Q: The target is amicyanin, from Paracoccaceae: MISAKTLRPAIAAIALFAIGATGAWAQDKITVTSEKPVAAADVPADAVVVGIEKMKYLTPEVTIKAGETVYWVNGEVMPHNVAFKKGIVGEDAFRGEMMTKDQAYAITFNEAGSYDYFCTPHPFMRGKVIVE

The starting nanobody, numbered sequentially like the target, is: QVQLVESGGGLVQAGGSLRLSCAASGRTGGIEYAGWFRQAPGKEREFVAVVNLRDGRADYAHSVKGRFTISRDNAKNTVYLQMNSLKPEDTAVYYCAVFIRLSPTQYEAYWGQGTQVTVSS

Here is the predicted structure of the unmutated complex.
């Protein structure tokens, strides 16, 4: 008889952690597990990272698989965020928290699609996440 | 080369209001963005609000949106933070910052001295 002791998925731990952010479930296409930005030093070493420097998203188009997380990392003194117009990740517009220098913001994309985003105070700053 | 003078901090009861001011002087050319930040004891400095001085577009930390309003008077080189419905957790030193263009894509931040805001319960 093979024991089922290995079915303690990290997903369950993430789901428990996400219970404190229940409003994020209304955005069916994305999940945000931390309401506030985190230190850039806390970004996992194997994370998909989009750097922000020189008033640009340094990887303006990134491709990931459904269920993967993108970390934006702000390397400059100007604050930046990631925002989606209404209809992109849900019915309402999504406005991420502002990152100061050396902060990161993480978004998990749950559905295949093309997700255009911008920086709220700098709308000429544009990027795209392609989820396969 | 730019000097920032902050004012308007103080002690206020929960539910009350304060208006912070930040006057810029000196070499103010190239100031394109301004913001407010705050630091509570034992915490990292956190973002509060930012405004684009050319078009007035603003954004806020989620914790203050709907209660705080950033505005500017470009003729006076002054930025304001109207703080309404204050809560004890808004207690912090508030810092004004301006962002001066160094190149087509780079900015440098200049900071004020900070003004204490204390919200009593």
């Amino acid at each position: 008889m093979i024991s089922a002791k290995t079915l303690r998925p990290a997903i369950a731990a993430i789901a428990l952690f996400a219970i404190g952010a229940t409003g994020a479930w209304a955005q069916d296409k994305i999940t945000v597990t931390s309401e506030k930005p985190v230190a850039a030093a806390d970004v996992p070493a194997d994370a998909v990272v989009v750097g922000i420097e020189k008033m640009k998203y340094l990887t303006p188009e990134v491709t990931i698989k459904a269920g993967e997380t993108v970390y934006w990392v702000n390397g400059e003194v100007m604050p930046h965020n990631v925002a989606f117009k209404k209809g992109i990740v849900g019915e309402d517009a999504f406005r991420g928290e502002m990152m100061t220098k050396d902060q990161a913001y993480a978004i998990t994309f749950n559905e295949a699609g093309s997700y255009d985003y911008f920086c709220t105070p700098h709308p000429f700053m544009r990027g795209k996440v392609i989820v396969e | 080369q730019v000097q920032l003078v902050e004012s308007g901090g103080g002690l206020v009861q929960a539910g009350g209001s304060l208006r912070l001011s930040c006057a810029a002087s000196g070499r103010t050319g190239g100031i394109e963005y301004a913001g407010w930040f705050r630091q509570a004891p034992g915490k990292e400095r956190e973002f509060v609000a930012v405004v684009n001085l050319r078009d007035g577009r603003a954004d806020y930390a989620h914790s203050v949106k709907g209660r705080f309003t950033i505005s500017r008077d470009n003729a006076k080189n002054t930025v304001y933070l109207q703080m309404n419905s204050l809560k004890p957790e808004d207690t912090a030193v508030y810092y004004c910052a301006v962002f001066i263009r160094l190149s087509p894509t780079q900015y440098e931040a200049y900071w004020g001295q900070g003004t204490q805001v204390t919200v009593s319960s």

A: Every structure and outcome here is inferred from computer predictions, not measured.

Q: The binder's Tyr33, in CDR1, rests against the target's Met78 and His122, and its Phe99, in CDR3, against Val77, Met78 and Pro79. Gain, loss or no change from tryptophan in place of Tyr33 and isoleucine in place of Phe99?

A: A large predicted loss. No credible complex emerges. Isoleucine may cover that nonpolar patch less well than a ring, but either replacement could be responsible.

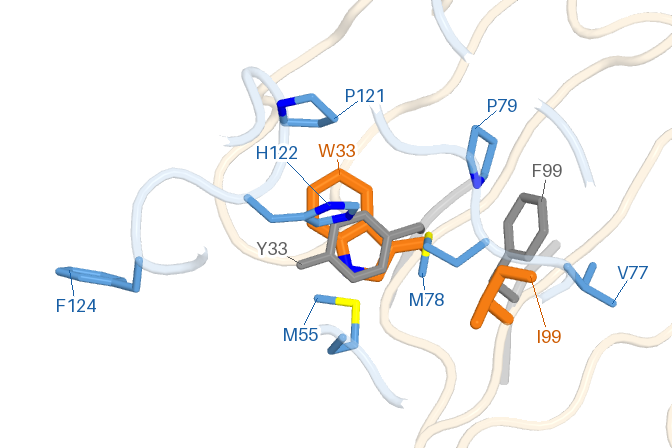
Tryptophan at 33 and isoleucine at 99 near Met78, Pro79 and His122, with old side chains gray, new ones orange and target residues blue. In every panel, a dashed line is a polar contact in that particular model; a bond that most other predictions lack is treated as absent in the text.

Q: The binder's Tyr107, in CDR3, lies on the target's Met55 and Met78. True or false: tryptophan in place of Tyr107, with valine in place of Phe99, would cost binding.

A: True, much of the predicted binding goes. The binder has no reliable placement. Valine may be too small for the patch, or tryptophan awkward beside it.

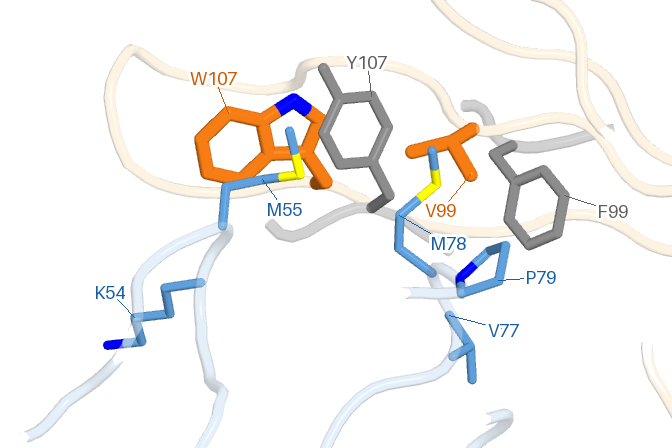
Tryptophan at 107 and valine at 99 near Met55, Val77 and Met78.

Q: The binder's Val50, in CDR2, touches the target's Pro121. What do alanine in place of Val50 and phenylalanine in place of Tyr107 do to the complex's strength?

A: Nothing notable is predicted, so the starting sequence remains the working design. Phe107 keeps both methionines, suggesting the hydroxyl is dispensable. Ala50 loses Pro121 and other contacts slip, perhaps offset by a new hydrogen bond from the binder's Arg45 backbone to the target's Gln103.

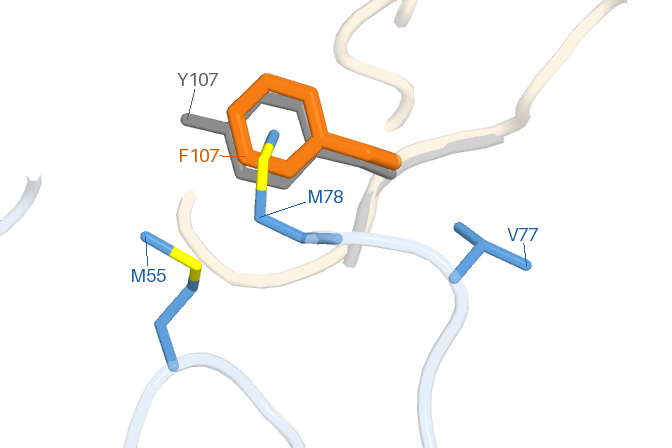
Phenylalanine at 107 beside Met55, Val77 and Met78.

Q: The binder's Glu108, in CDR3, grazes the target's Val77. What would you expect from aspartate in place of Glu108, histidine in place of Tyr33 and serine in place of Phe99?

A: Expect much weaker binding. No dependable arrangement appears. Small, polar serine seems a poor partner for nonpolar Val77, Met78 and Pro79, though its effect is not isolated.

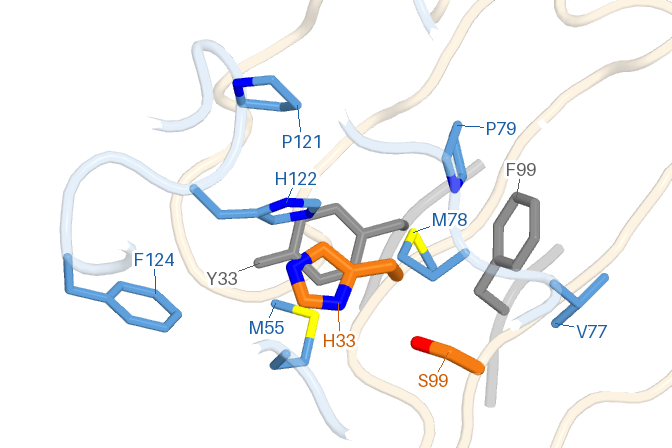
Histidine at 33 and serine at 99 near Val77, Met78 and His122.

Q: In the binder's CDR2, Arg57 lies against the target's Pro121 and Pro123. Asp59 touches Thr120, hydrogen-bonds to Asn81 and forms a salt bridge with Arg95. Gain, loss or no change from phenylalanine in place of Val50, leucine in place of Arg57 and glutamate in place of Asp59?

A: A large computed loss. The docking is uncertain. All three positions face the target's stretch around Pro121, which a bulky ring and a longer acid might crowd.

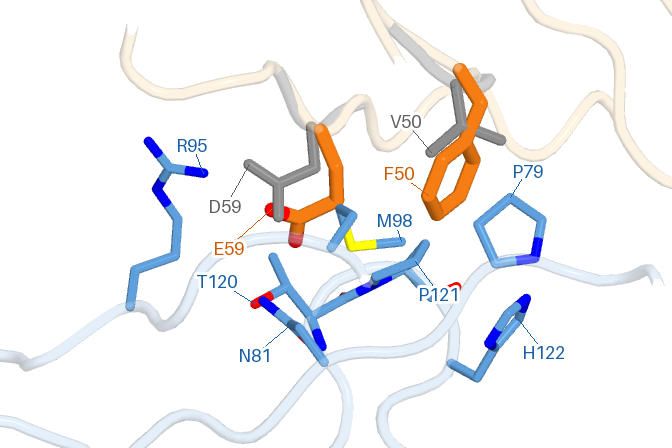
Glutamate at 59 and phenylalanine at 50 near Arg95, Thr120 and Pro121, overlaid on the earlier pose.

Q: Tyr33 and Phe99 share the target's Met78. True or false: lysine in place of Tyr33 and leucine in place of Phe99 would cost binding.

A: True, predicted binding falls sharply. No convincing complex forms. Removing both rings and bringing a charge near the methionine plausibly undoes the nonpolar packing.

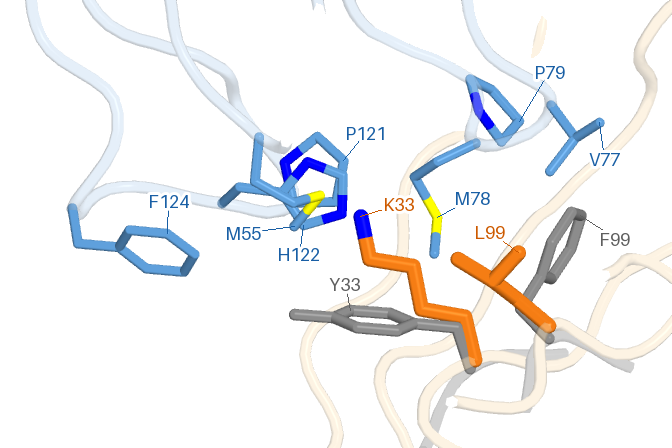
Lysine at 33 and leucine at 99 near Met78, Pro79 and His122, overlaid on the earlier pose.

Q: Arg57 covers two target prolines, and Asp59 pairs with the target's Arg95. What does asparagine in place of each do to the complex?

A: It strengthens the modelled complex, and this variant becomes the working design. Asn59 hydrogen-bonds to Thr120 and sits against Thr120 and Pro121, while Asn57 only brushes them and Val50 eases off Pro121. The salt bridge is gone, so this surface may suit neutral side chains, which cost less to remove from water.

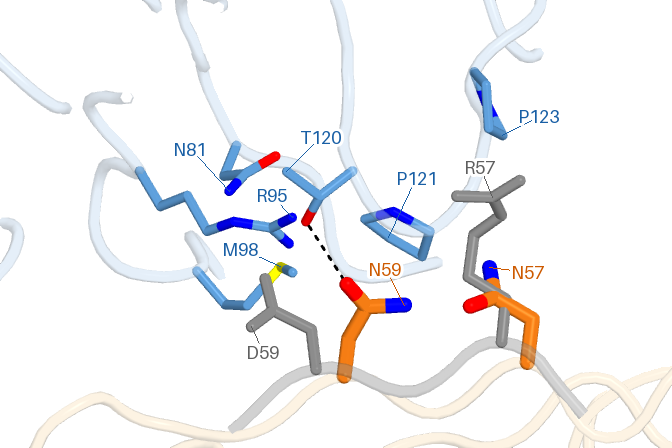
Asparagines at 57 and 59 near Arg95, Thr120 and Pro121.

Q: The binder's Ala109, in CDR3, touches the target's Val77. What would you expect from lysine in place of Ala109, arginine in place of Tyr33 and methionine in place of Tyr107?

A: Expect far weaker binding. The binder finds no trustworthy position. Two long, charged side chains probably clash with the oily surface of Val77 and Met78.

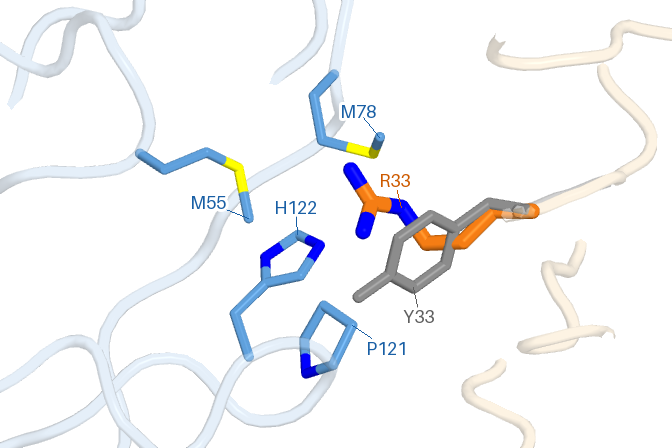
Arginine at 33 near Met78 and His122, overlaid on the earlier pose.

Q: The binder's Val50 now skims the target's Pro121, Asn52 in CDR2 has no consistent contact, and Thr105 in CDR3 meets Lys54. Gain, loss or no change from leucine in place of Val50, serine in place of Asn52 and tyrosine in place of Thr105?

A: A predicted gain, and all three enter the working design. Leu50 settles against Pro121, Ser52 stays clear of the target, and Tyr105 lightly touches Lys54, Met55 and Phe124. Leucine's longer reach is a plausible reason, though unproven.

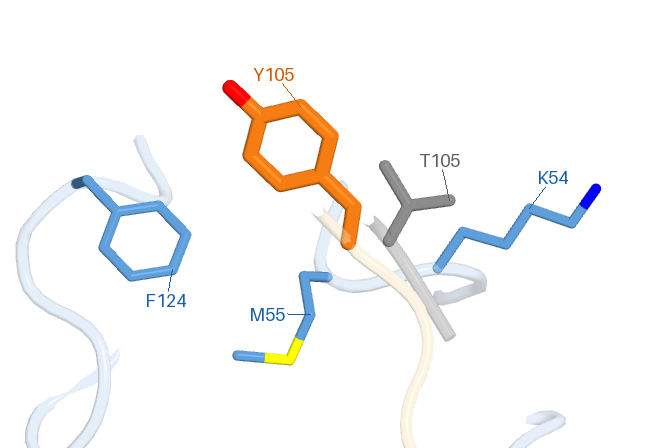
Tyrosine at 105 beside Lys54, Met55 and Phe124.

Q: The binder's Asn57 brushes the target's Thr120 and Pro121, and Asn59 presses on both. True or false: serine in place of Asn57 and aspartate in place of Asn59 would cost binding.

A: True, the predicted cost is large. No well-defined complex remains. The starting design accommodates Asp59 alongside Arg57, so the acid may fare badly without that positive neighbour.

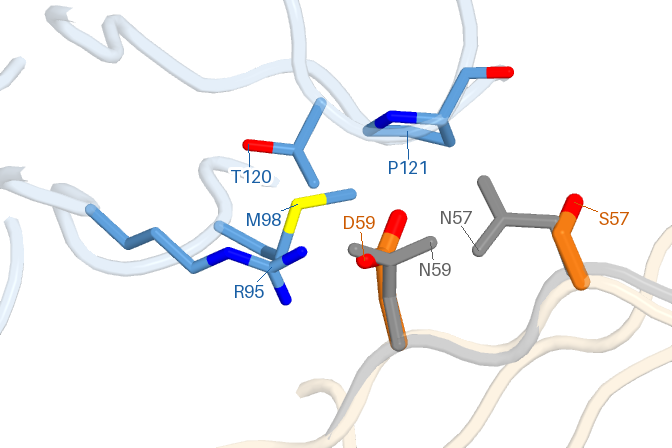
Aspartate at 59 and serine at 57 near Thr120 and Pro121, overlaid on the earlier pose.

Q: Phe99 still covers the target's Val77, Met78 and Pro79, while Tyr105 makes only glancing contacts. What do tryptophan in place of Phe99 and serine in place of Tyr105 do to the complex?

A: Nothing notable in the predictions, and neither is kept. Trp99 covers the same residues, and Ser105 meets Lys54. Position 99 seems to need a broad aromatic face, whereas 105 can manage without one.

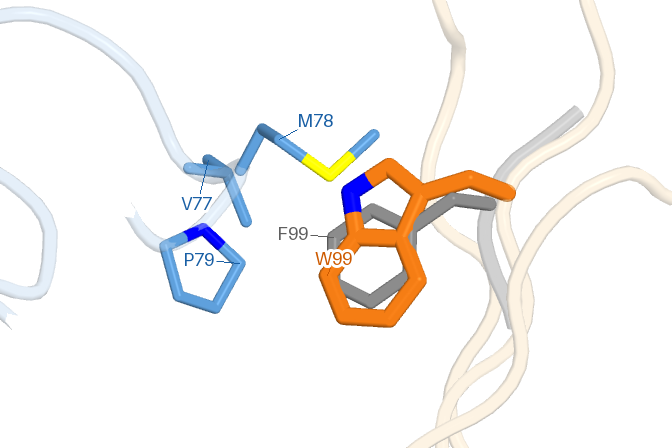
Tryptophan at 99 against Val77, Met78 and Pro79.

Q: With Tyr105 skimming the target's Lys54 and Tyr107 on its methionines, what would you expect from proline in place of Tyr105 and glutamine in place of Tyr107?

A: Expect roughly unchanged binding, so the working design stands. Pro105 touches Lys54, and Gln107 hardly reaches the methionines. New contacts may compensate: the binder's Leu50 meets the target's Pro79, and its Trp111 meets Val77.

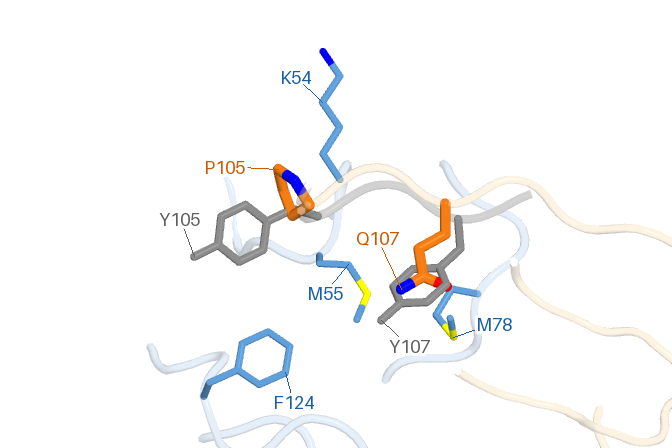
Proline at 105 and glutamine at 107 near Lys54, Met55 and Met78.

Q: Tyr33 still lies on the target's Met78 and His122. Gain, loss or no change from aspartate in place of Tyr33 and leucine in place of Tyr105?

A: A large predicted loss. The binder shifts, with Leu105 on Lys54 and Asp33 touching Met78 and hydrogen-bonding to His122. Since 105 tolerates varied residues, the likelier cause is a charge against methionine, which one hydrogen bond may not repay.

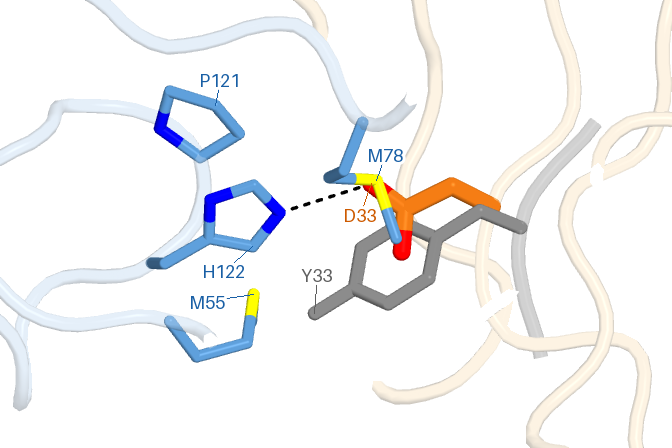
Aspartate at 33 near Met78 and His122.

Q: Asn59 sits on the target's Thr120 and Pro121, and Tyr107 on Met55 and Met78. True or false: valine in place of Asn59 and tryptophan in place of Tyr107 would cost binding.

A: True, modelled binding weakens, though less drastically. Both keep those partners, and Val59 adds the target's Met98. The contacts do not explain the decline.

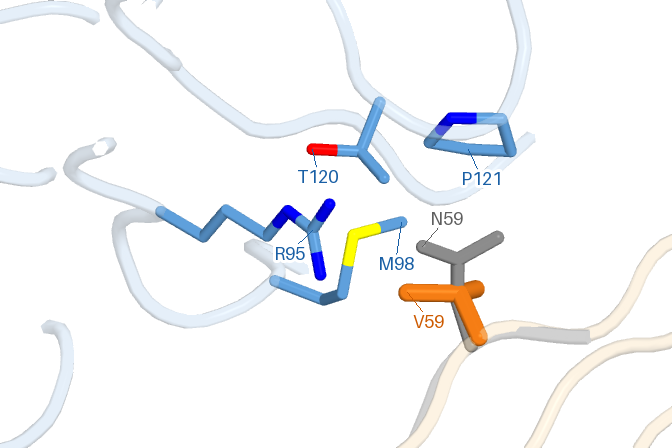
Valine at 59 near Met98, Thr120 and Pro121.

Q: Leu50 rests on the target's Pro121. What do glutamine in place of Leu50, leucine in place of Phe99 and methionine in place of Tyr105 do to the complex?

A: They weaken it greatly in the predictions. Its geometry is unresolved. Every variant lacking an aromatic residue at 99 has fared this way, although polar glutamine against proline could contribute.

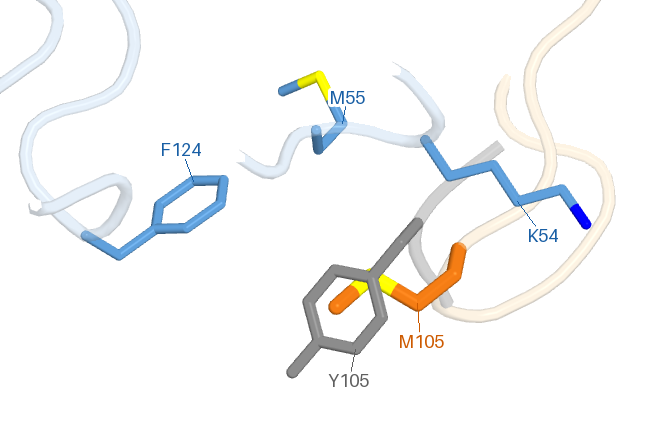
Methionine at 105 near Lys54, Met55 and Phe124, overlaid on the earlier pose.

Q: The binder's Tyr33 and Tyr107 both touch the target's Met78, with Tyr105 by Lys54. What would you expect from histidine in place of Tyr33 and of Tyr107, plus phenylalanine in place of Tyr105?

A: Expect similar binding, with nothing carried forward. The binder repositions: His33 keeps Met78 but loses His122, His107 holds both methionines, and Phe105 grazes Lys54. Smaller rings apparently suffice, which points to Ser99 or Asp108 in the earlier His33 variant's loss.

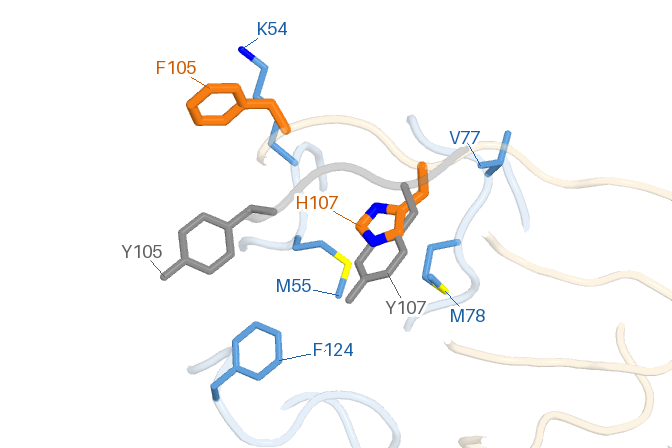
Histidine at 107 and phenylalanine at 105 near Lys54, Met55 and Met78.

Q: Leu50 and Asn59 both contact the target's Pro121. Gain, loss or no change from valine in place of Leu50 and aspartate in place of Asn59, their starting residues?

A: A large computed loss. The binder moves, and Val50 still meets Pro121. Asp59 touches Thr120 and regains the Asn81 hydrogen bond, but not the Arg95 salt bridge. An unpaired acid, again without Arg57, may be the burden.

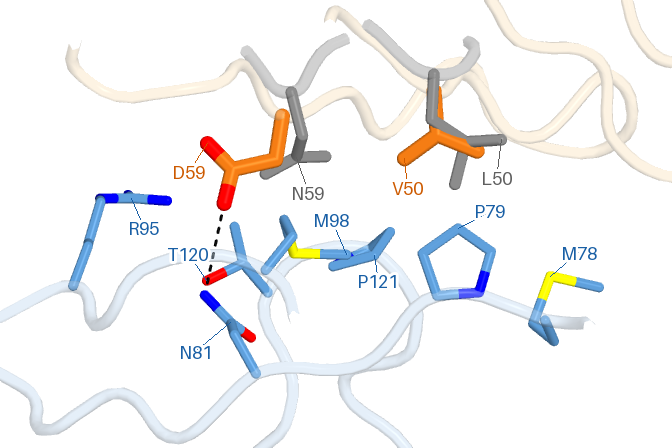
Aspartate at 59 and valine at 50 near Asn81, Thr120 and Pro121.

Q: Tyr33 touches the target's Met78 and His122, and Asn59 its Thr120 and Pro121. True or false: tryptophan in place of Tyr33 and tyrosine in place of Asn59 would cost binding.

A: False; predicted binding improves, and both join the working design. The binder shifts, Trp33 adds Pro121 to its partners, and Tyr59 lies on Thr120 and Pro121. Aromatic faces pack well against proline, so both may help. This also casts suspicion on Ile99 in the first variant, though the surrounding residues differ.

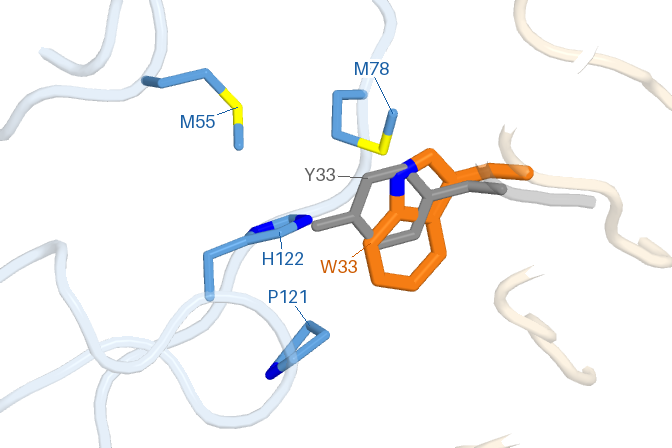
Tryptophan at 33 near Met78, Pro121 and His122.

Q: Which design is best overall?

A: That one, with far better predicted binding than the start and a confidently modelled interface. It carries Trp33, Leu50, Ser52, Asn57, Tyr59 and Tyr105: QVQLVESGGGLVQAGGSLRLSCAASGRTGGIEWAGWFRQAPGKEREFVALVSLRDGNAYYAHSVKGRFTISRDNAKNTVYLQMNSLKPEDTAVYYCAVFIRLSPYQYEAYWGQGTQVTVSS

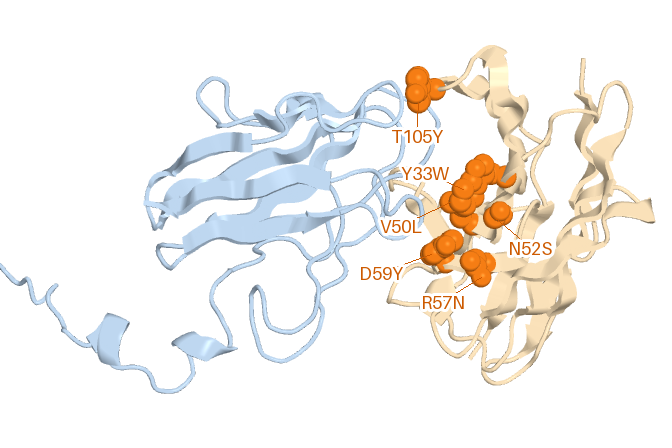
The final complex, with the target pale blue, the binder pale orange and side chains that differ from the start as orange spheres.

Q: What does this target want from a binder?

A: The predictions favor broad, uncharged side chains over the target's Val77, Met78, Pro79 and Pro121. That means phenylalanine or tryptophan at binder position 99, a ring at 33, leucine at 50, and neutral residues at 57 and 59, with Trp33 and Tyr59 the best pairing seen. Positions 105 and 107 are more forgiving.

The binder's framework contributes too, although it is never varied. Phe37 and Phe47 lie on the target's Pro79, Glu46 pairs with Lys36, and His62 hydrogen-bonds to Glu97 and the Arg95 backbone.

The predictions argue against nonaromatic residues at 99, charges at 33, and aspartate at 59 without Arg57. Because replacements always come in groups, each of these preferences is an inference.